An antibody aimed at this site has to handle charge and nonpolar surface together, because acidic side chains and arginines lie close to a proline and a phenylalanine. Covering them costs solvation unless the buried charges find partners. The target was a YbaB/EbfC DNA-binding family protein from Rhodococcus, possibly a single domain of it.

Target sequence: MDTNQTIPVTATAQNAAGTIRVRATDEGLPIDLRIDPRELRFGAAQLAEAIVALNRRAALEAAILRREQLSAQGVHSDVLDRMGMPTRDDLPDLEHDEGGHGTHPTWMHRPL

Starting antibody Fv: VH: QVQLQQWGAGLLKPSETLSLTCGVYGESASSFSRSWVRQPPGKRLEWIGEINYNGNAPYHPSLKSRVTISLDMSKNQFSLNLTSVTAADTAVYFCARNTTIDSETFPPWGQGTLVTVSS VL: DIQMTQSPSFVSASVGDRVTITCRASQGVESALAWYQQKPGKAPKLVIYAIDKLASGVPSRFSGSGSGTEFTLTISSLQPEDFATYYCQHWYIDDSFGQGTKLEIK

Modelled complex:
């Protein structure tokens, strides 16, 4: 295999119900999207917000995986930090705990 | 094992408001949304509406002006209100929870409540 | 709205018979198609979901097929407990049920 080939790192994210799934690159490009048809009946605005949020989560995870890949190839953490590469500490808490932001989904199956 | 139990008054006069509640019980409940369906005597099942985890609640267009579905997360319950009832609203009413299209395990339905609107 | 039409409305059959029930949608519903069994006085019970997948605990004599706008439920060897009314349902964009097919013992 040619060592000059760059294979983009990707990751997926999905909502708690599993009805929306996004795959994104470490640079934030969405490359796959799956939506359960029942999501379509709850309105376009809510769906769009969910897709954007999931793409951001997937991209963050992909970037973390890319950092880990570079670290395994011998890149020092000082270099990775200067490149702005995220670590697992940069992952937000669970989707239902978006912090003391005041609004929280506390019913049934909480992705918010 | 998820179980749904429903309750509410089953005998109404015209112009009253139908009010039913459904409680969801079980060790683990994964659902996309929760819905209400009715079946007039001898007729097909009719979807009334549903509510998702964000509180968004689409309704059947023919009932939209009279129906409200609400969720009480603290009690793991959801409710149906149907205003201005007539004899045409006489039916067995069921609650149900829904999972994703690909889910092998579909949610149970409630036991049903016969609602009779006297003429 | 997407309308669901079932045929036949009634089937009279004997134990051991093969029974096929058809559901036609007024427009495509992708994979959002299920079949339910309902006995008198009981809530509907899921039999088939996503066109052709058996619900948990349903005997393998039940099968579903179809695509586009036409779908079938087949019971390959009818058993006494299978006498019931069967409904198709879609939940693509909106939600509706067929008018039902009553399966009676001959």
């Amino acid at each position: 295999m040619d060592t000059n080939q760059t294979i983009p790192v990707t990751a997926t994210a999905q909502n708690a119900a599993g009805t929306i799934r996004v795959r994104a690159t470490d640079e934030g490009l969405p490359i796959d999207l799956r939506i359960d048809p029942r999501e379509l009946r709850f309105g376009a605005a809510q769906l769009a917000e969910a897709i954007v949020a999931l793409n951001r989560r997937a991209a963050l995870e992909a970037a973390i995986l890319r950092r880990e890949q570079l670290s395994a190839q011998g890149v020092h953490s000082d270099v990775l930090d200067r490149m702005g590469m995220p670590t697992r500490d940069d992952l937000p808490d669970l989707e239902h705990d978006e912090g003391g932001h005041g609004t929280h989904p506390t019913w049934m199956h909480r992705p918010l | 094992q998820v179980q749904l139990q429903q309750w509410g008054a089953g005998l109404l006069k015209p112009s009253e408001t139908l009010s039913l509640t459904c409680g969801v019980y079980g060790e683990s409940a994964s659902s996309f949304s929760r819905s209400w369906v009715r079946q007039p005597p001898g007729k097909r099942l009719e979807w009334i509406g549903e509510i998702n985890y964000n509180g968004n609640a689409p309704y059947h267009p023919s009932l939209k002006s009279r129906v409200t579905i609400s969720l009480d997360m603290s009690k793991n319950q959801f409710s149906l209100n149907l205003t201005s009832v007539t004899a045409a609203d006489t039916a067995v009413y069921f609650c149900a929870r829904n999972t994703t299209i690909d889910s092998e395990t579909f949610p149970p339905w409630g036991q049903g409540t016969l609602v009779t609107v006297s003429s | 709205d997407i309308q669901m039409t079932q045929s036949p409305s009634f089937v009279s059959a004997s134990v051991g018979d093969r029974v096929t029930i058809t559901c036609r949608a007024s427009q495509g519903v992708e994979s959002a198609l299920a079949w339910y069994q309902q006995k008198p006085g009981k809530a509907p019970k899921l039999v088939i979901y996503a066109i052709d997948k058996l619900a948990s605990g349903v005997p393998s004599r039940f099968s579903g097929s179809g695509s586009g706008t036409e779908f079938t439920l087949t019971i390959s060897s009818l058993q006494p407990e299978d006498f019931a009314t069967y409904y198709c349902q879609h939940w693509y964009i909106d939600d509706s049920f067929g008018q039902g097919t009553k399966l009676e013992i001959k």

All structures were computed, as was every verdict on whether binding rose, fell or held; nothing was measured. HC and LC mark the antibody's heavy and light chains, each numbered sequentially, and residues without a chain label belong to the target.

In the starting model, HC Glu50 and LC Asp95 formed salt bridges with Arg41. CDR-H2 covered Phe42, LC Trp91 lay against Arg38, and HC Phe32 spanned Thr19, Arg38, Glu39 and Phe42. Each variant was compared with the working design, the best one up to that point.

## Variant 1

HC S30H, N54F and P58D left predicted affinity about the same. HC Pro58 had rested on Arg41 and Phe42, whereas the other two positions contributed little contact. The variant could not be placed reliably, so its new contacts were unknown.

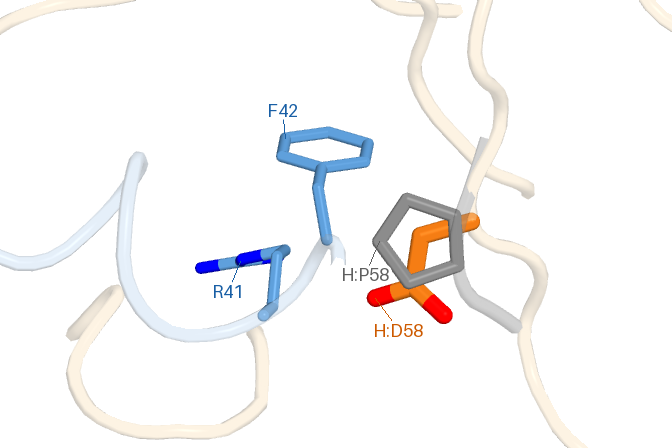
HC P58D beside Arg41 and Phe42, with the old side chain gray, the new one orange and target residues blue. Only one of the repeated predictions is pictured each time, with dashes for its possible hydrogen bonds; the text goes by what most predictions agree on, which may be fewer bonds.

## Variant 2

With HC P58K and LC I93P, computed binding held steady. The lysine kept Phe42 but left the like-charged Arg41, and the proline made no lasting contact. As the pose shifted, CDR-L3 lost contacts with Pro37 and Arg41 while HC Tyr53 gained hydrogen bonds to Asn15 and Glu39, perhaps an even trade.

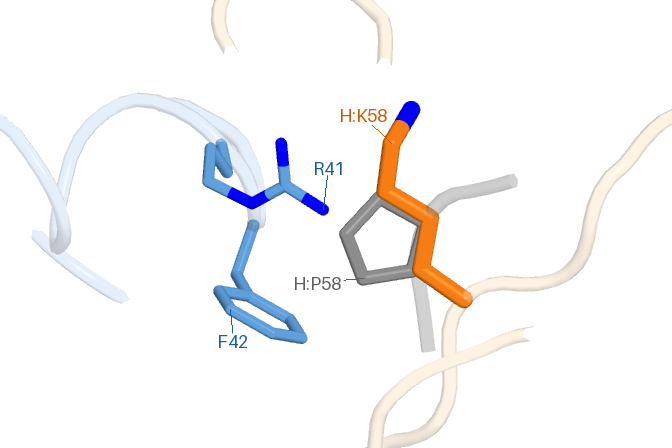
HC P58K with Arg41 and Phe42.

## Variant 3

HC S30T and T99E were computed to be neutral. HC Ser30 had no stable partner, and HC Thr99 only grazed Arg38. A glutamate might pair with that arginine, but the pose was too uncertain to tell.

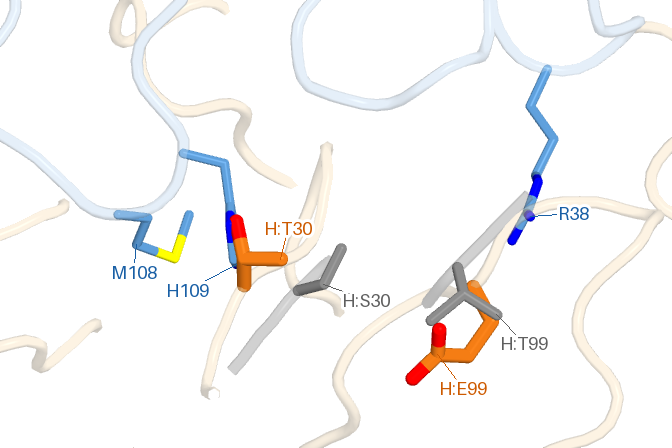
HC S30T and T99E overlaid on the earlier pose, with Arg38, Met108 and His109.

## Variant 4

HC P58A with I101T was predicted to bind better and became the working design. The small alanine preserved packing on Arg41 and Phe42. In CDR-H3, the threonine gave up the isoleucine's contacts with Asp36 and Pro37, while HC Tyr53 gained Asn15 and Ala17. Removing proline may have let CDR-H2 settle, but neither substitution was tested alone.

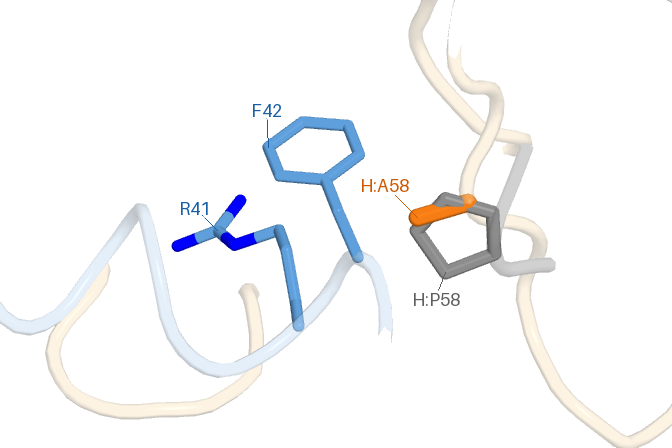
HC P58A next to Arg41 and Phe42.

## Variant 5

Predicted affinity decreased sharply with HC A58Y and LC D95Q, and no dependable pose emerged. Glutamine removed the charge that had paired with Arg41, and tyrosine added bulk beside Arg41 and Phe42. Either could have been responsible.

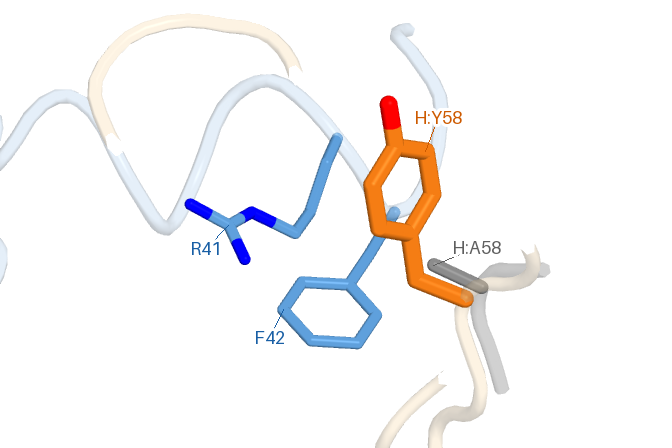
HC A58Y superimposed on the earlier pose, near Arg41 and Phe42.

## Variant 6

LC I93V and D95Y were computed to be unfavorable. LC Ile93 had packed on Leu40 and made a backbone hydrogen bond to Arg41, which the valine only brushed in the shifted pose. The tyrosine packed on Arg41 and hydrogen-bonded to it, but a neutral group was probably a poor replacement for the salt bridge.

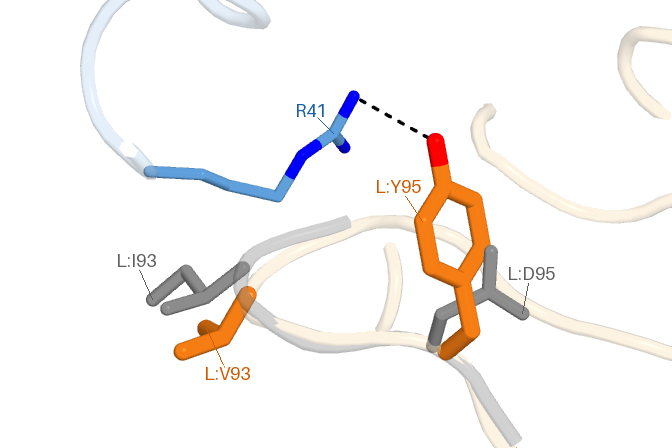
LC I93V and D95Y at Arg41, with the old binder laid onto the new pose.

## Variant 7

HC Y53I and T100L made little difference to computed binding. Isoleucine lost the tyrosine's hydrogen bonds to Asn15 and Glu39, and leucine swapped a hydrogen bond to the Ala17 backbone for packing. The pose moved and HC Asn56 reached Gln46, suggesting that these polar contacts were replaceable.

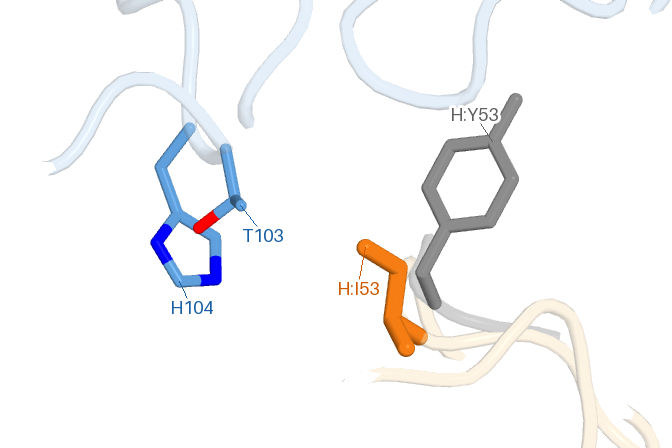
HC Y53I with Thr103 and His104, the old binder laid onto the new pose.

## Variant 8

The modelled interface was no better or worse for HC N52T and N54S. Threonine packed on Phe42 as asparagine had, and HC position 54 exchanged a glancing contact with Gln46 for one with Glu98. Small polar side chains seemed interchangeable here.

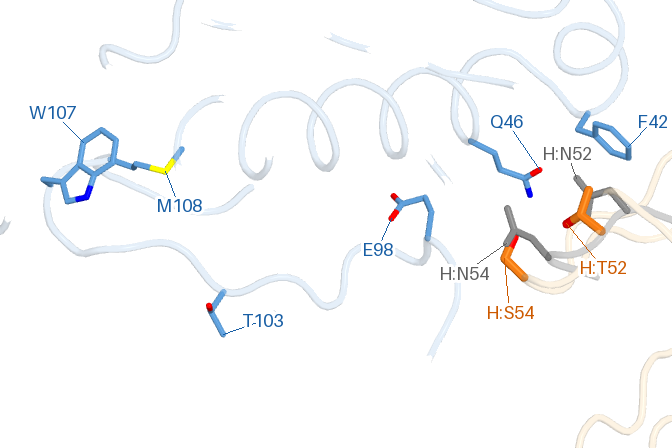
HC N52T and N54S among target residues including Phe42, Gln46 and Glu98.

## Variant 9

Computed binding went up with HC S33H and T99V, and both were carried forward. Where the CDR-H1 serine had made no steady contact, histidine packed on Thr19, Arg38 and Phe42 and hydrogen-bonded to Glu39. Its polar ring suited this mixed surface and largely took over from HC Phe32 as the pose shifted. Valine retained the backbone hydrogen bond to Arg38, so histidine was the likelier contributor, though it was not isolated.

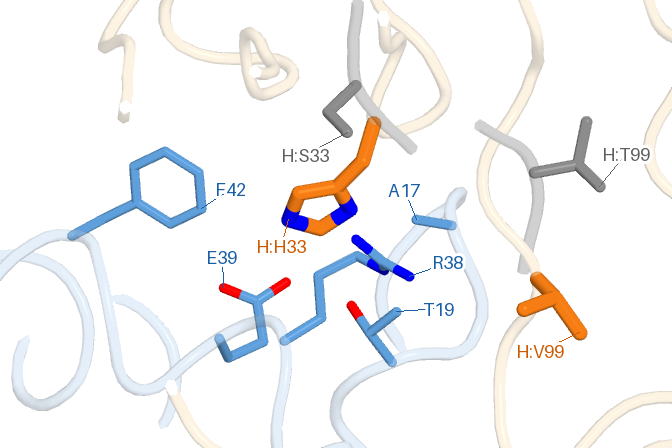
HC S33H and T99V with Ala17, Thr19, Arg38, Glu39 and Phe42.

## Variant 10

HC E50K, N54S and N98D together were predicted to bind far worse, with no trustworthy pose. HC Glu50 had by then formed salt bridges with Arg38 and Arg41, so lysine put a positive charge where it would probably be repelled. The serine had been tolerated earlier, but the change to HC Asn98, which packed on Arg38, may also have mattered.

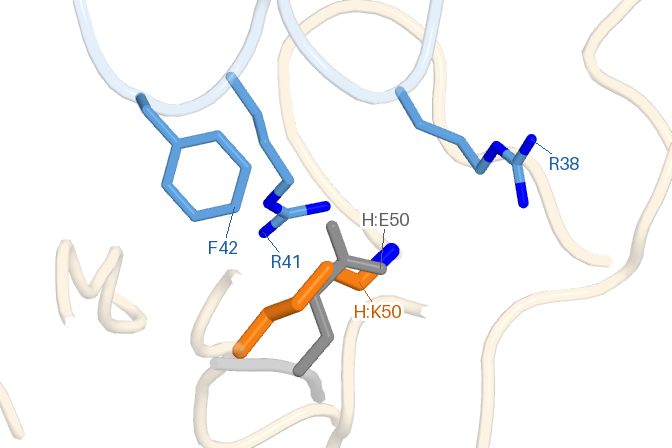
HC E50K near Arg38, Arg41 and Phe42.

## Variant 11

HC F32W with LC Y92W and D94W left predicted affinity essentially unchanged. LC Trp92 extended the tyrosine's packing from Pro37 to Leu40, but HC Trp32 lost Ala17, and LC Trp94 only skimmed Arg41, like the aspartate before it. HC Tyr53 also left Glu39. The larger rings brought no net return.

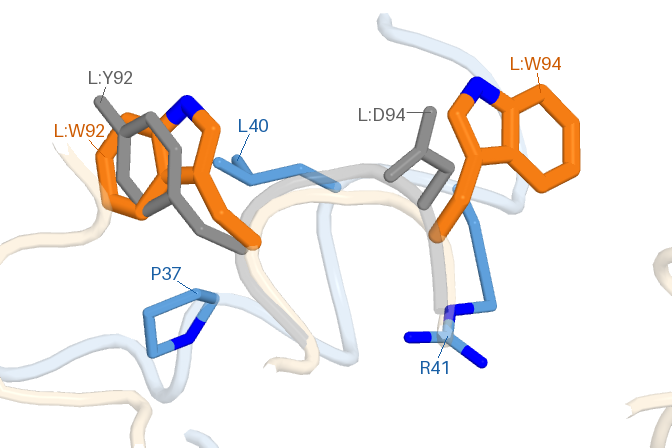
LC Y92W and D94W with Pro37, Leu40 and Arg41, the old binder laid onto the new pose.

## Variant 12

The modelled interface deteriorated badly with HC F32Y and LC D95F. No reliable pose remained, but phenylalanine could not have kept the aspartate's salt bridges to Arg38 and Arg41. That seemed a likelier cause than adding a hydroxyl to the ring that had rested on Ala17.

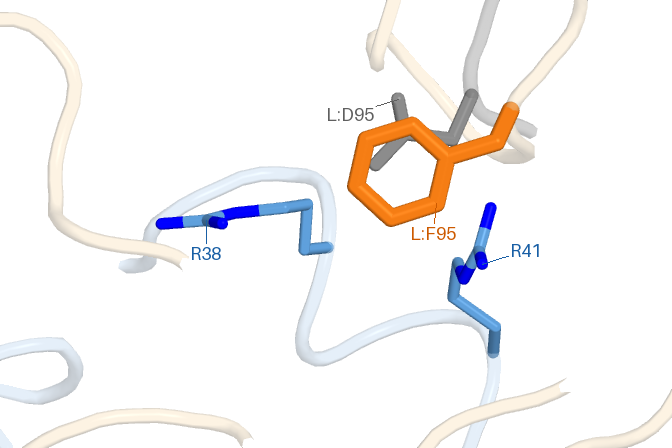
LC D95F beside Arg38 and Arg41.

## Variant 13

Computed binding went down with HC A57M and LC W91Y. Methionine, like alanine, hardly reached Phe42. Tyrosine kept the Arg38 packing and the backbone hydrogen bond to Arg41 but lost the hydrogen bond to Asp36, which the indole may have been better shaped to donate. CDR-H1 also lost contacts with Ala17 and Thr19.

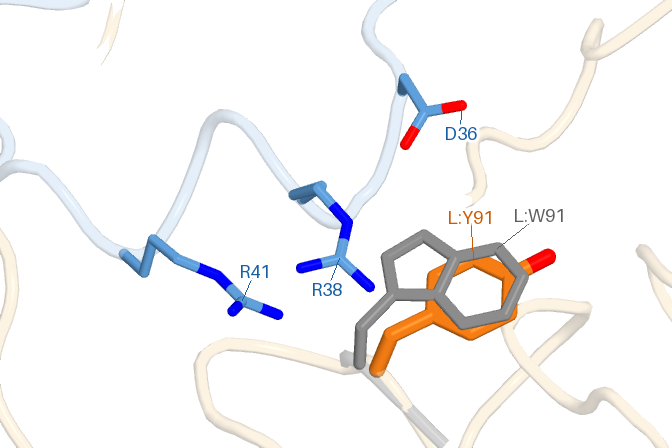
LC W91Y with Asp36, Arg38 and Arg41, the old binder laid onto the new pose.

## Variant 14

Predicted affinity increased with HC S31T, HC N98S and LC I93E, giving a new working design. Threonine packed on Ala16 in place of a backbone hydrogen bond with Ala17, serine stayed against Arg38, and glutamate lay loosely by Pro37 and Arg41. Extra negative charge near the arginines may have helped, but the contacts did not clearly explain the gain.

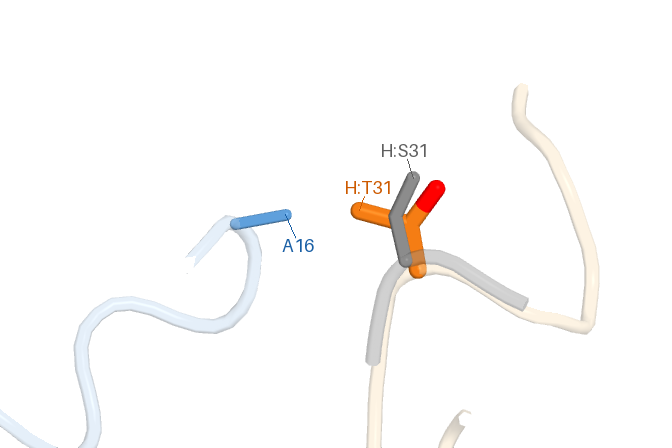
HC S31T next to Ala16.

## Variant 15

HC S98A and LC A32S had no appreciable effect on computed binding. They kept their packing on Arg38 and Pro37, respectively, so a hydroxyl appeared to matter little at either position.

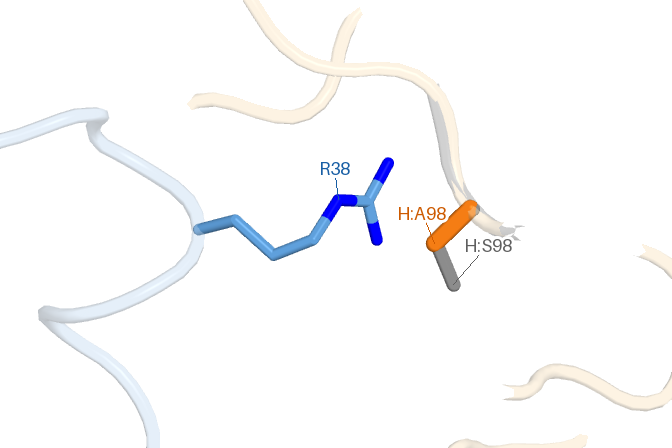
HC S98A at Arg38, with the old binder laid onto the new pose.

## Variant 16

The modelled interface improved with HC N56I and LC D94P, and both were kept. Isoleucine traded a hydrogen bond to Gln46 for packing on Phe42, a natural partner for a branched hydrocarbon. Proline lost only a marginal contact with Arg41 and may have steadied CDR-L3, where LC Glu93 now packed on that arginine. Their separate contributions were unknown.

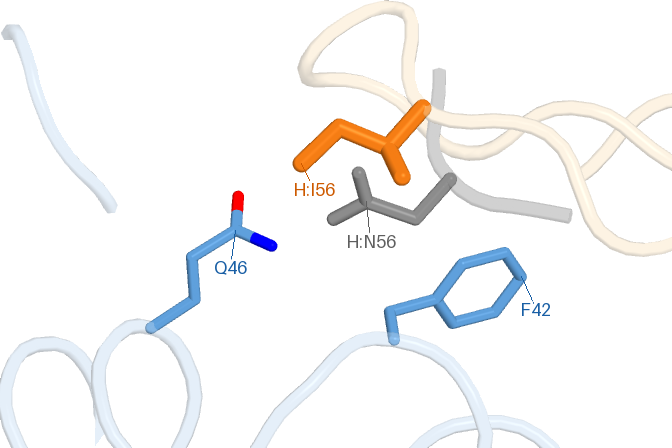
HC N56I with Phe42 and Gln46.

## Variant 17

HC N54V with LC W91D and Y92V was computed to be strongly unfavorable and could not be placed with confidence. HC Asn54 had hydrogen-bonded to Gln46, and the LC aromatic rings had covered Pro37 and Arg38. Besides removing those side chains, the variant put an acid where tryptophan had bonded to Asp36, a plausible source of repulsion.

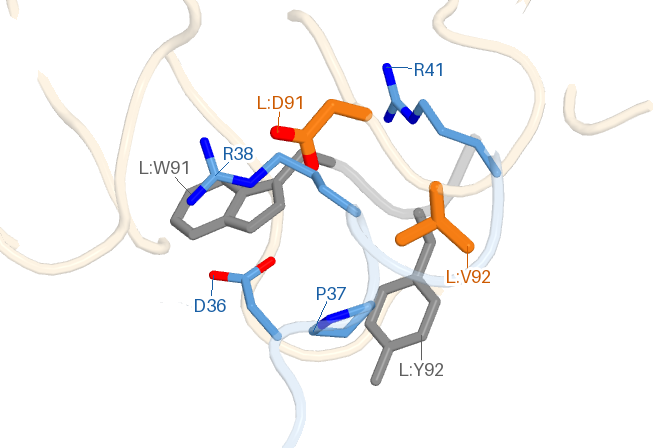
LC W91D and Y92V with Asp36, Pro37, Arg38 and Arg41.

## Variant 18

Computed binding fell steeply with HC H33R, HC N52W and LC W91H, again without a credible pose. The substitutions put a positive charge where histidine had packed on Arg38, added bulk at Phe42, and shrank the ring covering Pro37 and Arg38. Any of these could have hurt.

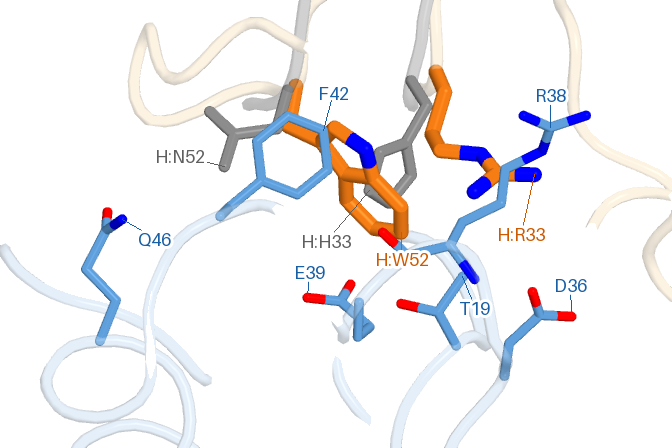
HC H33R and N52W overlaid on the earlier pose, with target residues including Thr19, Arg38, Glu39 and Phe42.

## The resulting design

Variant 16 was the best overall. It carried HC S31T, S33H, N56I, P58A, N98S, T99V and I101T, with LC I93E and D94P. It was predicted to bind far better than the starting antibody, and its interface was modelled with moderate confidence.

Final sequence: VH: QVQLQQWGAGLLKPSETLSLTCGVYGESASTFHRSWVRQPPGKRLEWIGEINYNGIAAYHPSLKSRVTISLDMSKNQFSLNLTSVTAADTAVYFCARSVTTDSETFPPWGQGTLVTVSS VL: DIQMTQSPSFVSASVGDRVTITCRASQGVESALAWYQQKPGKAPKLVIYAIDKLASGVPSRFSGSGSGTEFTLTISSLQPEDFATYYCQHWYEPDSFGQGTKLEIK

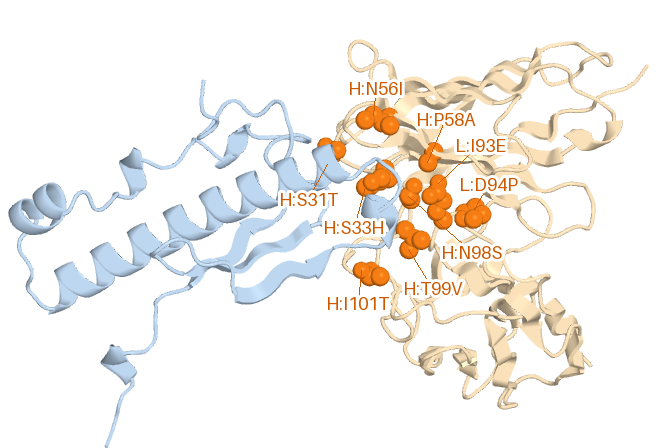
The final complex, with the target pale blue, the binder pale orange and side chains that differ from the start as orange spheres.

## What the predictions favored

The predictions favored acidic side chains at HC 50 and LC 95, paired with Arg38 and Arg41, and tryptophan at LC 91, covering Pro37 and Arg38 while hydrogen-bonding to Asp36. Every variant that replaced one of these was predicted to bind worse, although each carried other substitutions too.

Around that core, the favored designs had histidine at HC 33 against Thr19, Arg38 and Phe42, isoleucine at HC 56 on Phe42, and a small residue at HC 58. Small side chains sufficed at HC 98 and LC 32, and an aromatic ring at LC 92 covered Pro37. HC 53 and LC 94 were more permissive.

The changes to avoid, on these predictions, were neutralizing or reversing the charges facing Arg38 and Arg41, shrinking LC Trp91 and, less certainly, crowding Phe42 with large rings at HC 52 or 58.